Minibinder substitutions against 2-amino-4-hydroxy-6-hydroxymethyldihydropteridine pyrophosphokinase

The target was 2-amino-4-hydroxy-6-hydroxymethyldihydropteridine pyrophosphokinase from Rhodospirillales.

Target sequence: MIYLAIGSNLPTIEYGGARDNCEAALEQLERVGISVLKRSRWYITAPLPASEQPDYVNGAAACRSDLSPHDLLRACQEIELIMGRARSSDRNAARTIDIDIVDWDGVRISGPELEIPHPRLAERLFVLNPLRDIAPHWRHPVTGISIDDLLAALGDSQEISLYT

Starting binder sequence: MKYSIKHFLIDMSELSDEEIKNLTVKDEDTGKIWKIEEEAVESLKELKKKGKKVLIIIDYDEDEAYGLYNGKKYYFKQ

A model of the two together, with the target as the first chain:
Amino acid sequence: MIYLAIGSNLPTIEYGGARDNCEAALEQLERVGISVLKRSRWYITAPLPASEQPDYVNGAAACRSDLSPHDLLRACQEIELIMGRARSSDRNAARTIDIDIVDWDGVRISGPELEIPHPRLAERLFVLNPLRDIAPHWRHPVTGISIDDLLAALGDSQEISLYT
Amino acid sequence: MKYSIKHFLIDMSELSDEEIKNLTVKDEDTGKIWKIEEEAVESLKELKKKGKKVLIIIDYDEDEAYGLYNGKKYYFKQ
């Protein structure tokens, strides 16, 4: 099982608002042969680290693919490019769409271009809350810590709410 | 071989009050030794009484270490 995090904090002319962008990203994944088996609810989240950037819409998807890990990364990057992600040196800049590989069952990679599991997932409510929706029994593959214990550590320290 | 963070869970109820007062974490990957700040000790003892688990984070990007429970950070020092 592949777990992807999806995020957007800017509207597009082609797709609509941040939520519409996230939904379009799931459709783009399907078009390139990445099967979306389960999707989370959408969440509204404040930027982390704190900034003047607009709030994000965040979610997660459980996926399957025959791609290699690096080819999956390239496919995600191509979708981001097609959907108009700004590629600036400021990684806190506002983004049309962002697709991250959170974890991939049976895969461990520690390299300069790709790290699986994601190196900071344990600190991020905007990753962990959607991940719990699609994989409530998920455990961190390195530490064995349950998603509920990770969420209990973070508490309500980061602004997050359901998109309703 | 770069790690952004190292994390692990400590069940505070498994520690004595003296162990909490002198709580240290040795990071085998860097050789650094982190000691709990005195300001955090009483709060960690309260978490012990409540049977709580604290997530220890060593952040290599920020060169800091802290325990985390319910959004509150309990800092260590070198």

All structures and binding outcomes here are computational predictions, and none has been measured.

The first mutant put His7Tyr + Thr24Ser + Lys53Phe into the starting binder, the initial baseline, and the predicted effect was strongly negative. Binder His7, on the first strand, had rested against target Ala122, His140 and Thr143, hydrogen bonding to the threonine. Binder Lys53 had formed a salt bridge with target Asp149, while position 24 had no stable contact. The mutant could not be placed reliably on the target. Phenylalanine cannot pair with an aspartate and tyrosine may have crowded the histidine's site, but these costs were not separated.

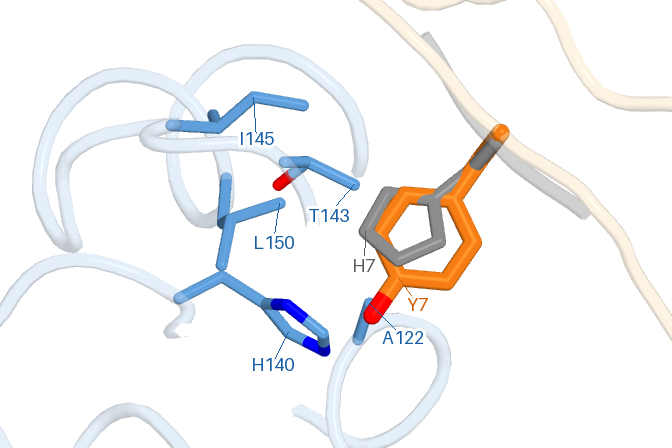
His7Tyr near target Ala122, His140 and Thr143, with the old side chain in gray, the new one in orange and target residues in blue. Dashes in these pictures mark polar contacts in a single prediction; the discussion ignores those that don't recur across predictions.

Lys2His + Tyr69Asn + Gly71Lys had a large negative predicted effect and left the binding position uncertain. Binder Lys2 and Tyr69 had only grazed the target, but Gly71, in a loop, had made backbone hydrogen bonds with target Ala153 and Leu154. Glycine allows backbone angles that other residues disfavor, so lysine may have distorted that loop.

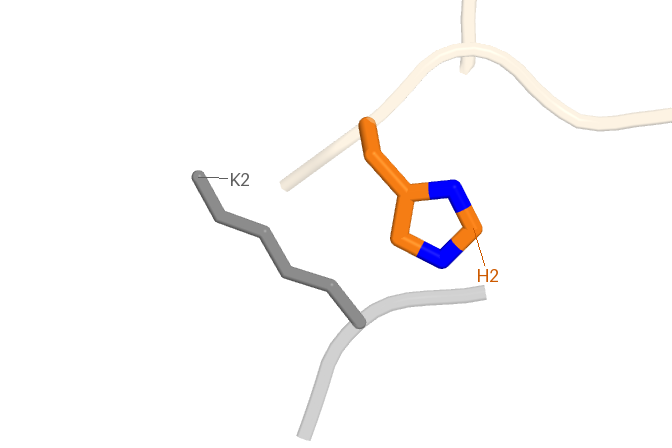
Lys2His, laid onto the earlier design's pose, with no target residue near enough to draw.

For Ser4Gly + Leu9Ile + Leu68Glu, the predicted effect was strongly negative. Binder Ser4 had lain against target Arg120, Leu9 against Ile145 and Asp149, and Leu68, on the fifth strand, against Ala153 and Leu154. No dependable model of the new complex emerged. A charged glutamate seemed a poor match for that last, nonpolar patch, although the other substitutions could have contributed.

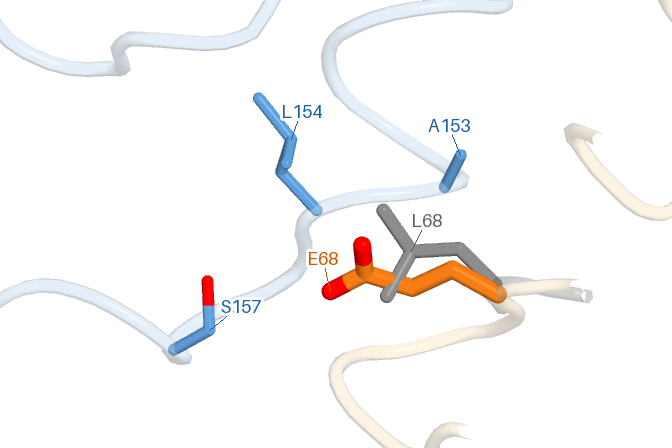
Leu68Glu with target Ala153, Leu154 and Ser157.

Leu68Phe alone was negative in its predicted effect, and its placement was also uncertain. Phenylalanine kept the hydrophobic character of the binder's leucine, which suggested that size and shape mattered as well beside target Ala153 and Leu154.

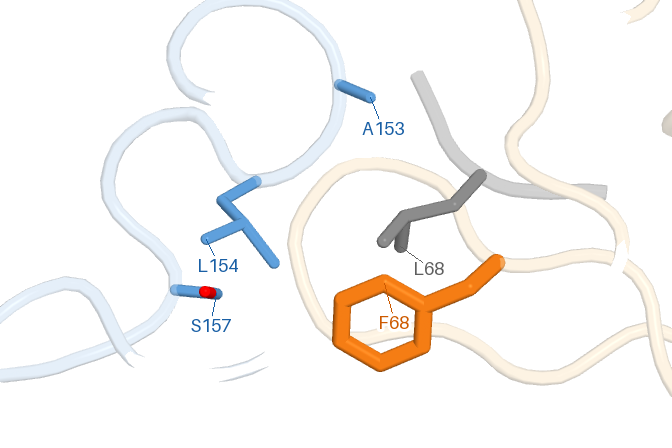
Leu68Phe beside target Ala153, Leu154 and Ser157.

Ile5Gln + His7Val + Leu9Ile gave a negative predicted effect. These first-strand binder residues had covered a stretch of the target, with Ile5 at Glu123, His7 at Ala122, His140 and Thr143, and Leu9 at Ile145 and Asp149. The mutant had no trustworthy docked structure. Valine may have been too short to fill the histidine's place, and glutamine and isoleucine would have changed the polarity and shape on either side.

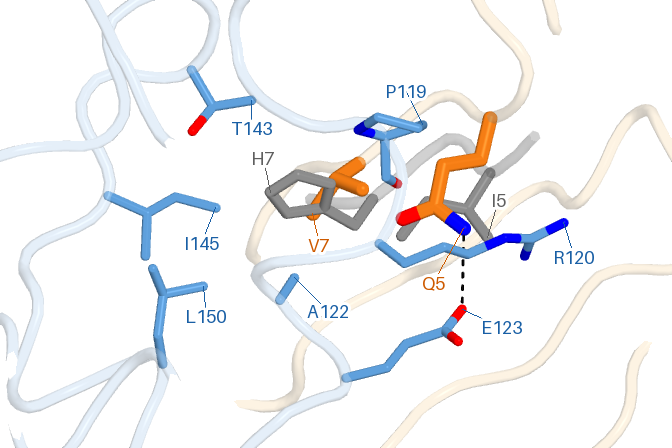
His7Val and Ile5Gln near target Pro119, Arg120, Ala122, Glu123 and Thr143.

The predicted effect of Lys53Ser + Leu55Phe + Leu68Thr was large and negative. The binder gave up the lysine that paired with target Asp149, along with the leucines that covered Leu150, Ala153 and Leu154. Where the mutant would sit was unclear. Lost charge pairing and a poorer fit along this target helix were both plausible causes.

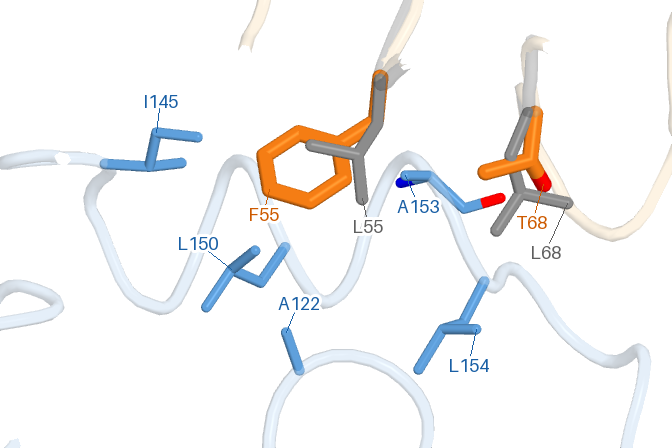
Leu55Phe and Leu68Thr, laid onto the earlier design's pose, near target Leu150, Ala153 and Leu154.

His7Leu + Phe8Gln produced a strongly positive predicted effect. Binder Leu7 kept the packing against target Ala122 and His140 but lost the histidine's contact with Thr143, showing that this hydrogen bond was dispensable. Gln8, like the phenylalanine before it, only brushed target Ile145. Nearby, binder Ser4 left target Arg120 and hydrogen bonded to Glu115, including through the backbone, while Ile5 gained packing on Pro119. The gain may have come from this resettling of the binder's N-terminal segment, though neither substitution could be credited from this mutant alone. Both were carried into the new baseline.

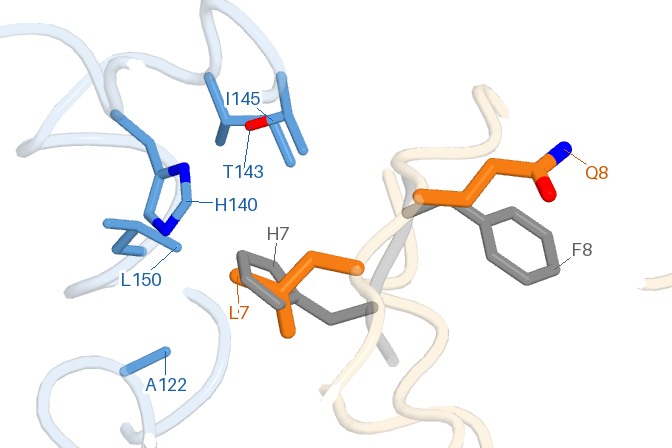
His7Leu and Phe8Gln with target Ala122, His140, Thr143 and Ile145.

With Ser4Asn + Ile5Lys + Lys53Tyr, the predicted effect was heavily negative. Binder Ser4 had been hydrogen bonded to target Glu115, both Ser4 and Ile5 had touched Pro119, and Lys53 had paired with Asp149. No credible binding arrangement was found. Lysine at position 5 would have brought positive charge near target Arg120, and tyrosine at 53 could not form a salt bridge, so either might have hurt. The baseline was kept.

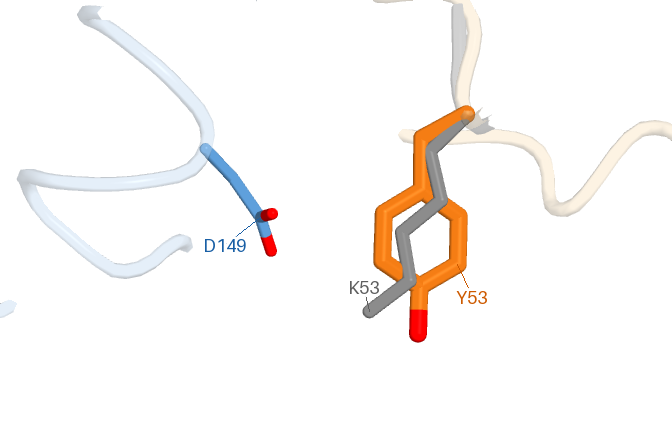
Lys53Tyr, laid onto the earlier design's pose, with target Asp149.

Asp61Glu had a positive predicted effect. This binder loop residue formed a salt bridge with target Arg120 both before and after the substitution. Glutamate carries the same charge on a longer side chain, so it may have met the arginine with less strain. Glu61 joined the baseline.

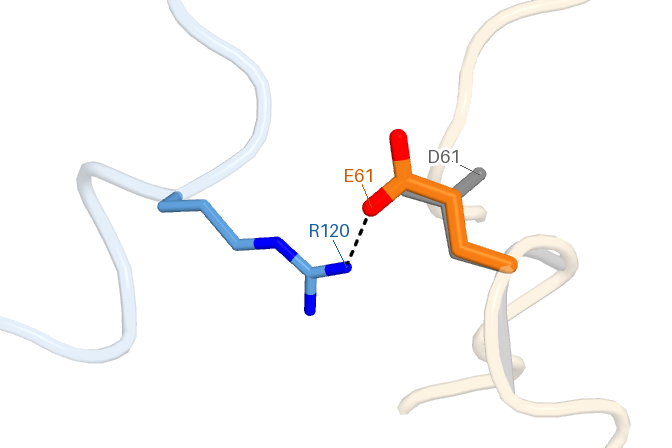
Asp61Glu with target Arg120.

Tyr66Met + Leu68Phe, both on the binder's fifth strand, came out strongly negative in predicted effect. Tyr66 had hydrogen bonded to target Glu123 in the baseline, whereas methionine made no lasting contact. Phe68 lay on target Ala153 as leucine had, and binder Ile57 picked up packing on Glu123. The missing hydrogen bond might have mattered, but Leu68Phe had already been unfavorable alone in the starting design.

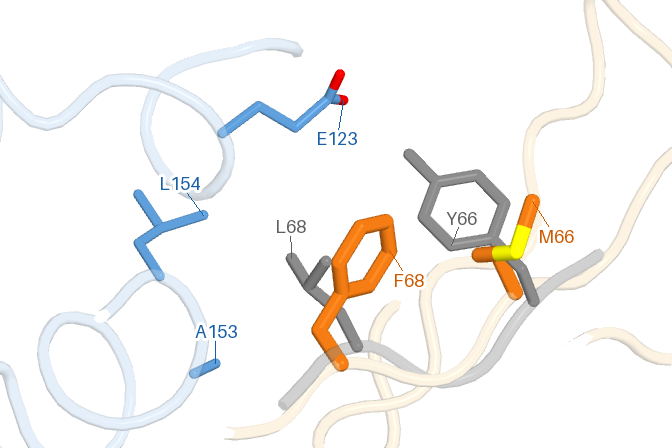
Leu68Phe and Tyr66Met with target Glu123, Ala153 and Leu154.

Gln8Phe restored the binder's original residue, with a large negative predicted effect. Either side chain made only marginal contact with target Ile145, and the one visible loss was elsewhere, in the hydrogen bond from binder Tyr66 to target Glu123. This reversal showed that Gln8 mattered in the baseline, although its own contacts did not explain why. An indirect influence on the first strand's position was possible.

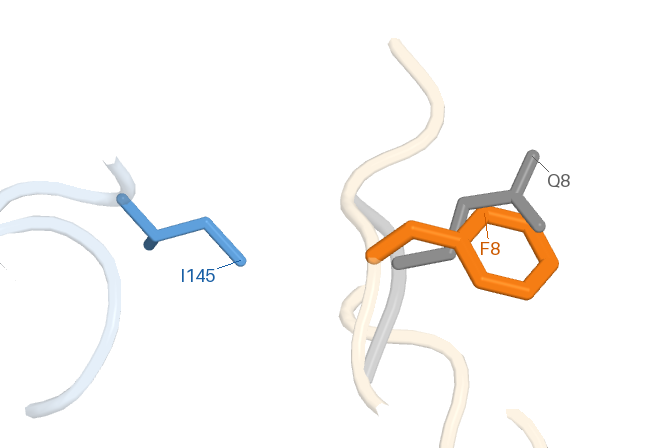
Gln8Phe beside target Ile145.

The predicted effect of Glu62Lys was negative. Neither residue in this binder loop held a steady contact with the target, so contacts offered no explanation. The charge reversal was next to binder Glu61 and may have made the loop less attractive to target Arg120.

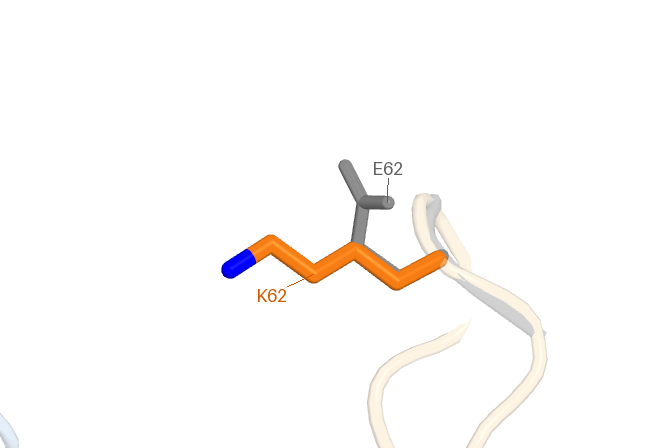
Glu62Lys, with no target residue close enough to be shown.

For Ser4Thr + Glu37Lys + Ala65Ile, the predicted effect was positive. Binder Thr4 preserved the serine's hydrogen bonding to target Glu115 and added packing on Pro119, which Ser4 no longer had in this baseline. Threonine's hydroxyl and extra methyl seemed suited to those two jobs. Positions 37 and 65 stayed clear of the target, but indirect contributions could not be excluded. The bond from binder Tyr66 to target Glu123 disappeared here too, so it was evidently not essential. All three substitutions entered the baseline.

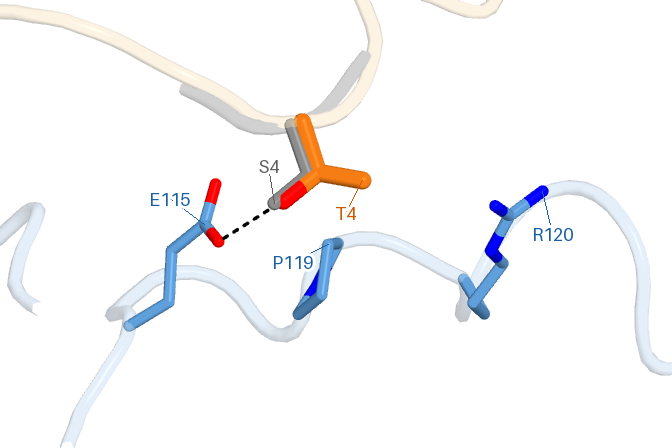
Ser4Thr with target Glu115, Pro119 and Arg120.

Glu61Tyr gave a negative predicted effect. The binder's salt bridge to target Arg120 was replaced by glancing contacts with Arg120 and Glu115. Binder Tyr3 gained packing on target Pro117, while Thr4 lost its contact with Pro119. Together with the aspartate result, this suggested that position 61 was best served by a negative charge with enough reach.

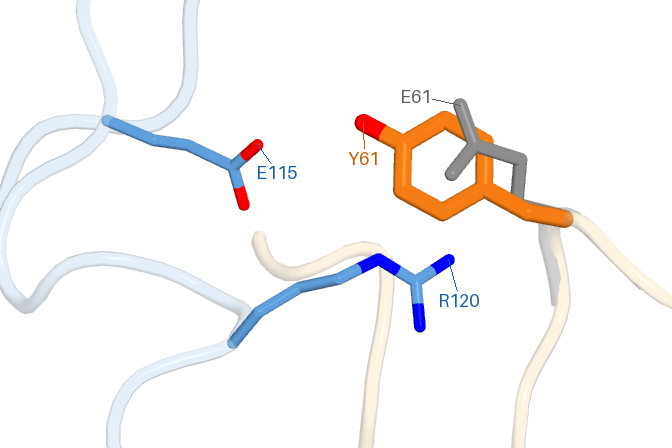
Glu61Tyr with target Glu115 and Arg120.

Leu9Phe + Ile57Leu was strongly negative in predicted effect. Binder Phe9 covered target Ile145 and Asp149 as leucine had, Leu57 packed on Glu123 where isoleucine had only skimmed it, and Leu68 regained contact with Leu154. However, the salt bridge between binder Lys53 and target Asp149 was lost. The larger ring beside Asp149 may have displaced the lysine, at a cost that the added packing did not repay.

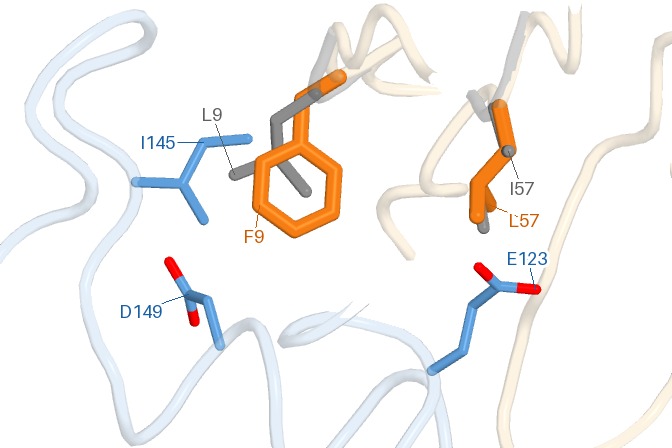
Leu9Phe and Ile57Leu with target Glu123, Ile145 and Asp149.

Tyr3Phe + Asp63Gly + Leu68Phe had a large negative predicted effect. Binder residue 3 kept target Glu115 but exchanged Val142 for Ile109 and Ser110, and position 63 made no stable contact in either form. Residue 68 shifted from target Ala153 to Leu154. Backbone hydrogen bonds from binder Asn70 to target Ala152 and from Gly71 to Ala153 were lost. Asn70 gained a bond to the backbone of target Asp156, and binder Asp59 was no longer close to the like-charged Glu123, but these changes apparently did not compensate. Phe68 may have nudged the loop out of register, though it was not isolated here.

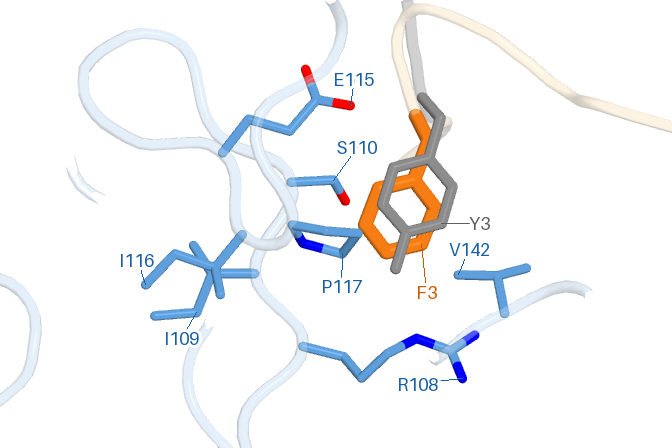
Tyr3Phe among target Ile109, Ser110, Glu115, Pro117 and Val142.

The best design overall carried Ser4Thr + His7Leu + Phe8Gln + Glu37Lys + Asp61Glu + Ala65Ile. Its predicted effect relative to the start was strongly positive, and its interface was modelled with confidence.

Final binder sequence: MKYTIKLQLIDMSELSDEEIKNLTVKDEDTGKIWKIKEEAVESLKELKKKGKKVLIIIDYEEDEIYGLYNGKKYYFKQ

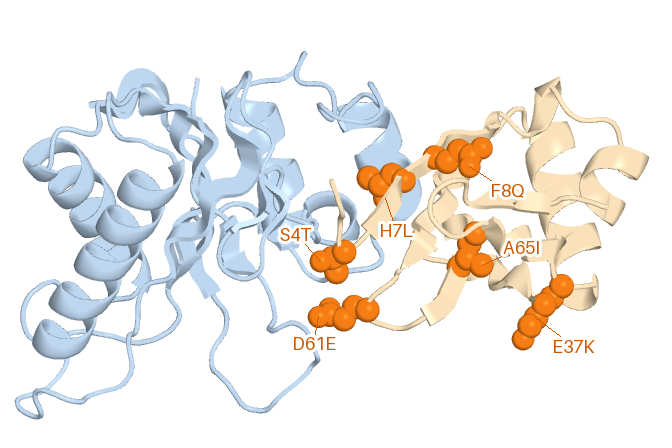
The final complex, with the target in pale blue, the binder in pale orange and side chains that differ from the start as orange spheres.

Taken together, the predictions favored a binder with medium-sized aliphatic side chains on the target's nonpolar patches: Leu7 on Ala122 and His140, Leu9 on Ile145, and Leu55 and Leu68 along Leu150 and Ala153. They favored charge pairing alongside these, with binder Lys53 at target Asp149 and binder Asp59 and Glu61 at target Arg120, glutamate being preferred to aspartate or tyrosine at 61. At the edges, the best model had a small hydroxyl-bearing residue at binder position 4 to meet target Glu115 and Pro119, and the binder's Asn70 and Gly71 backbone bonded to target residues 152 to 154. Glutamine was favored over phenylalanine at binder position 8 despite its slight contact.

The predictions disfavored phenylalanine at binder position 68 and lysine at 62. Every mutant that replaced Lys53, Leu9 or Gly71, or put a polar residue at 5 or 68, also fared worse, although those substitutions were only tried in combination. Extra bulk or packing was not favored when it came with the loss of a salt bridge or of the backbone bonds to the target helix.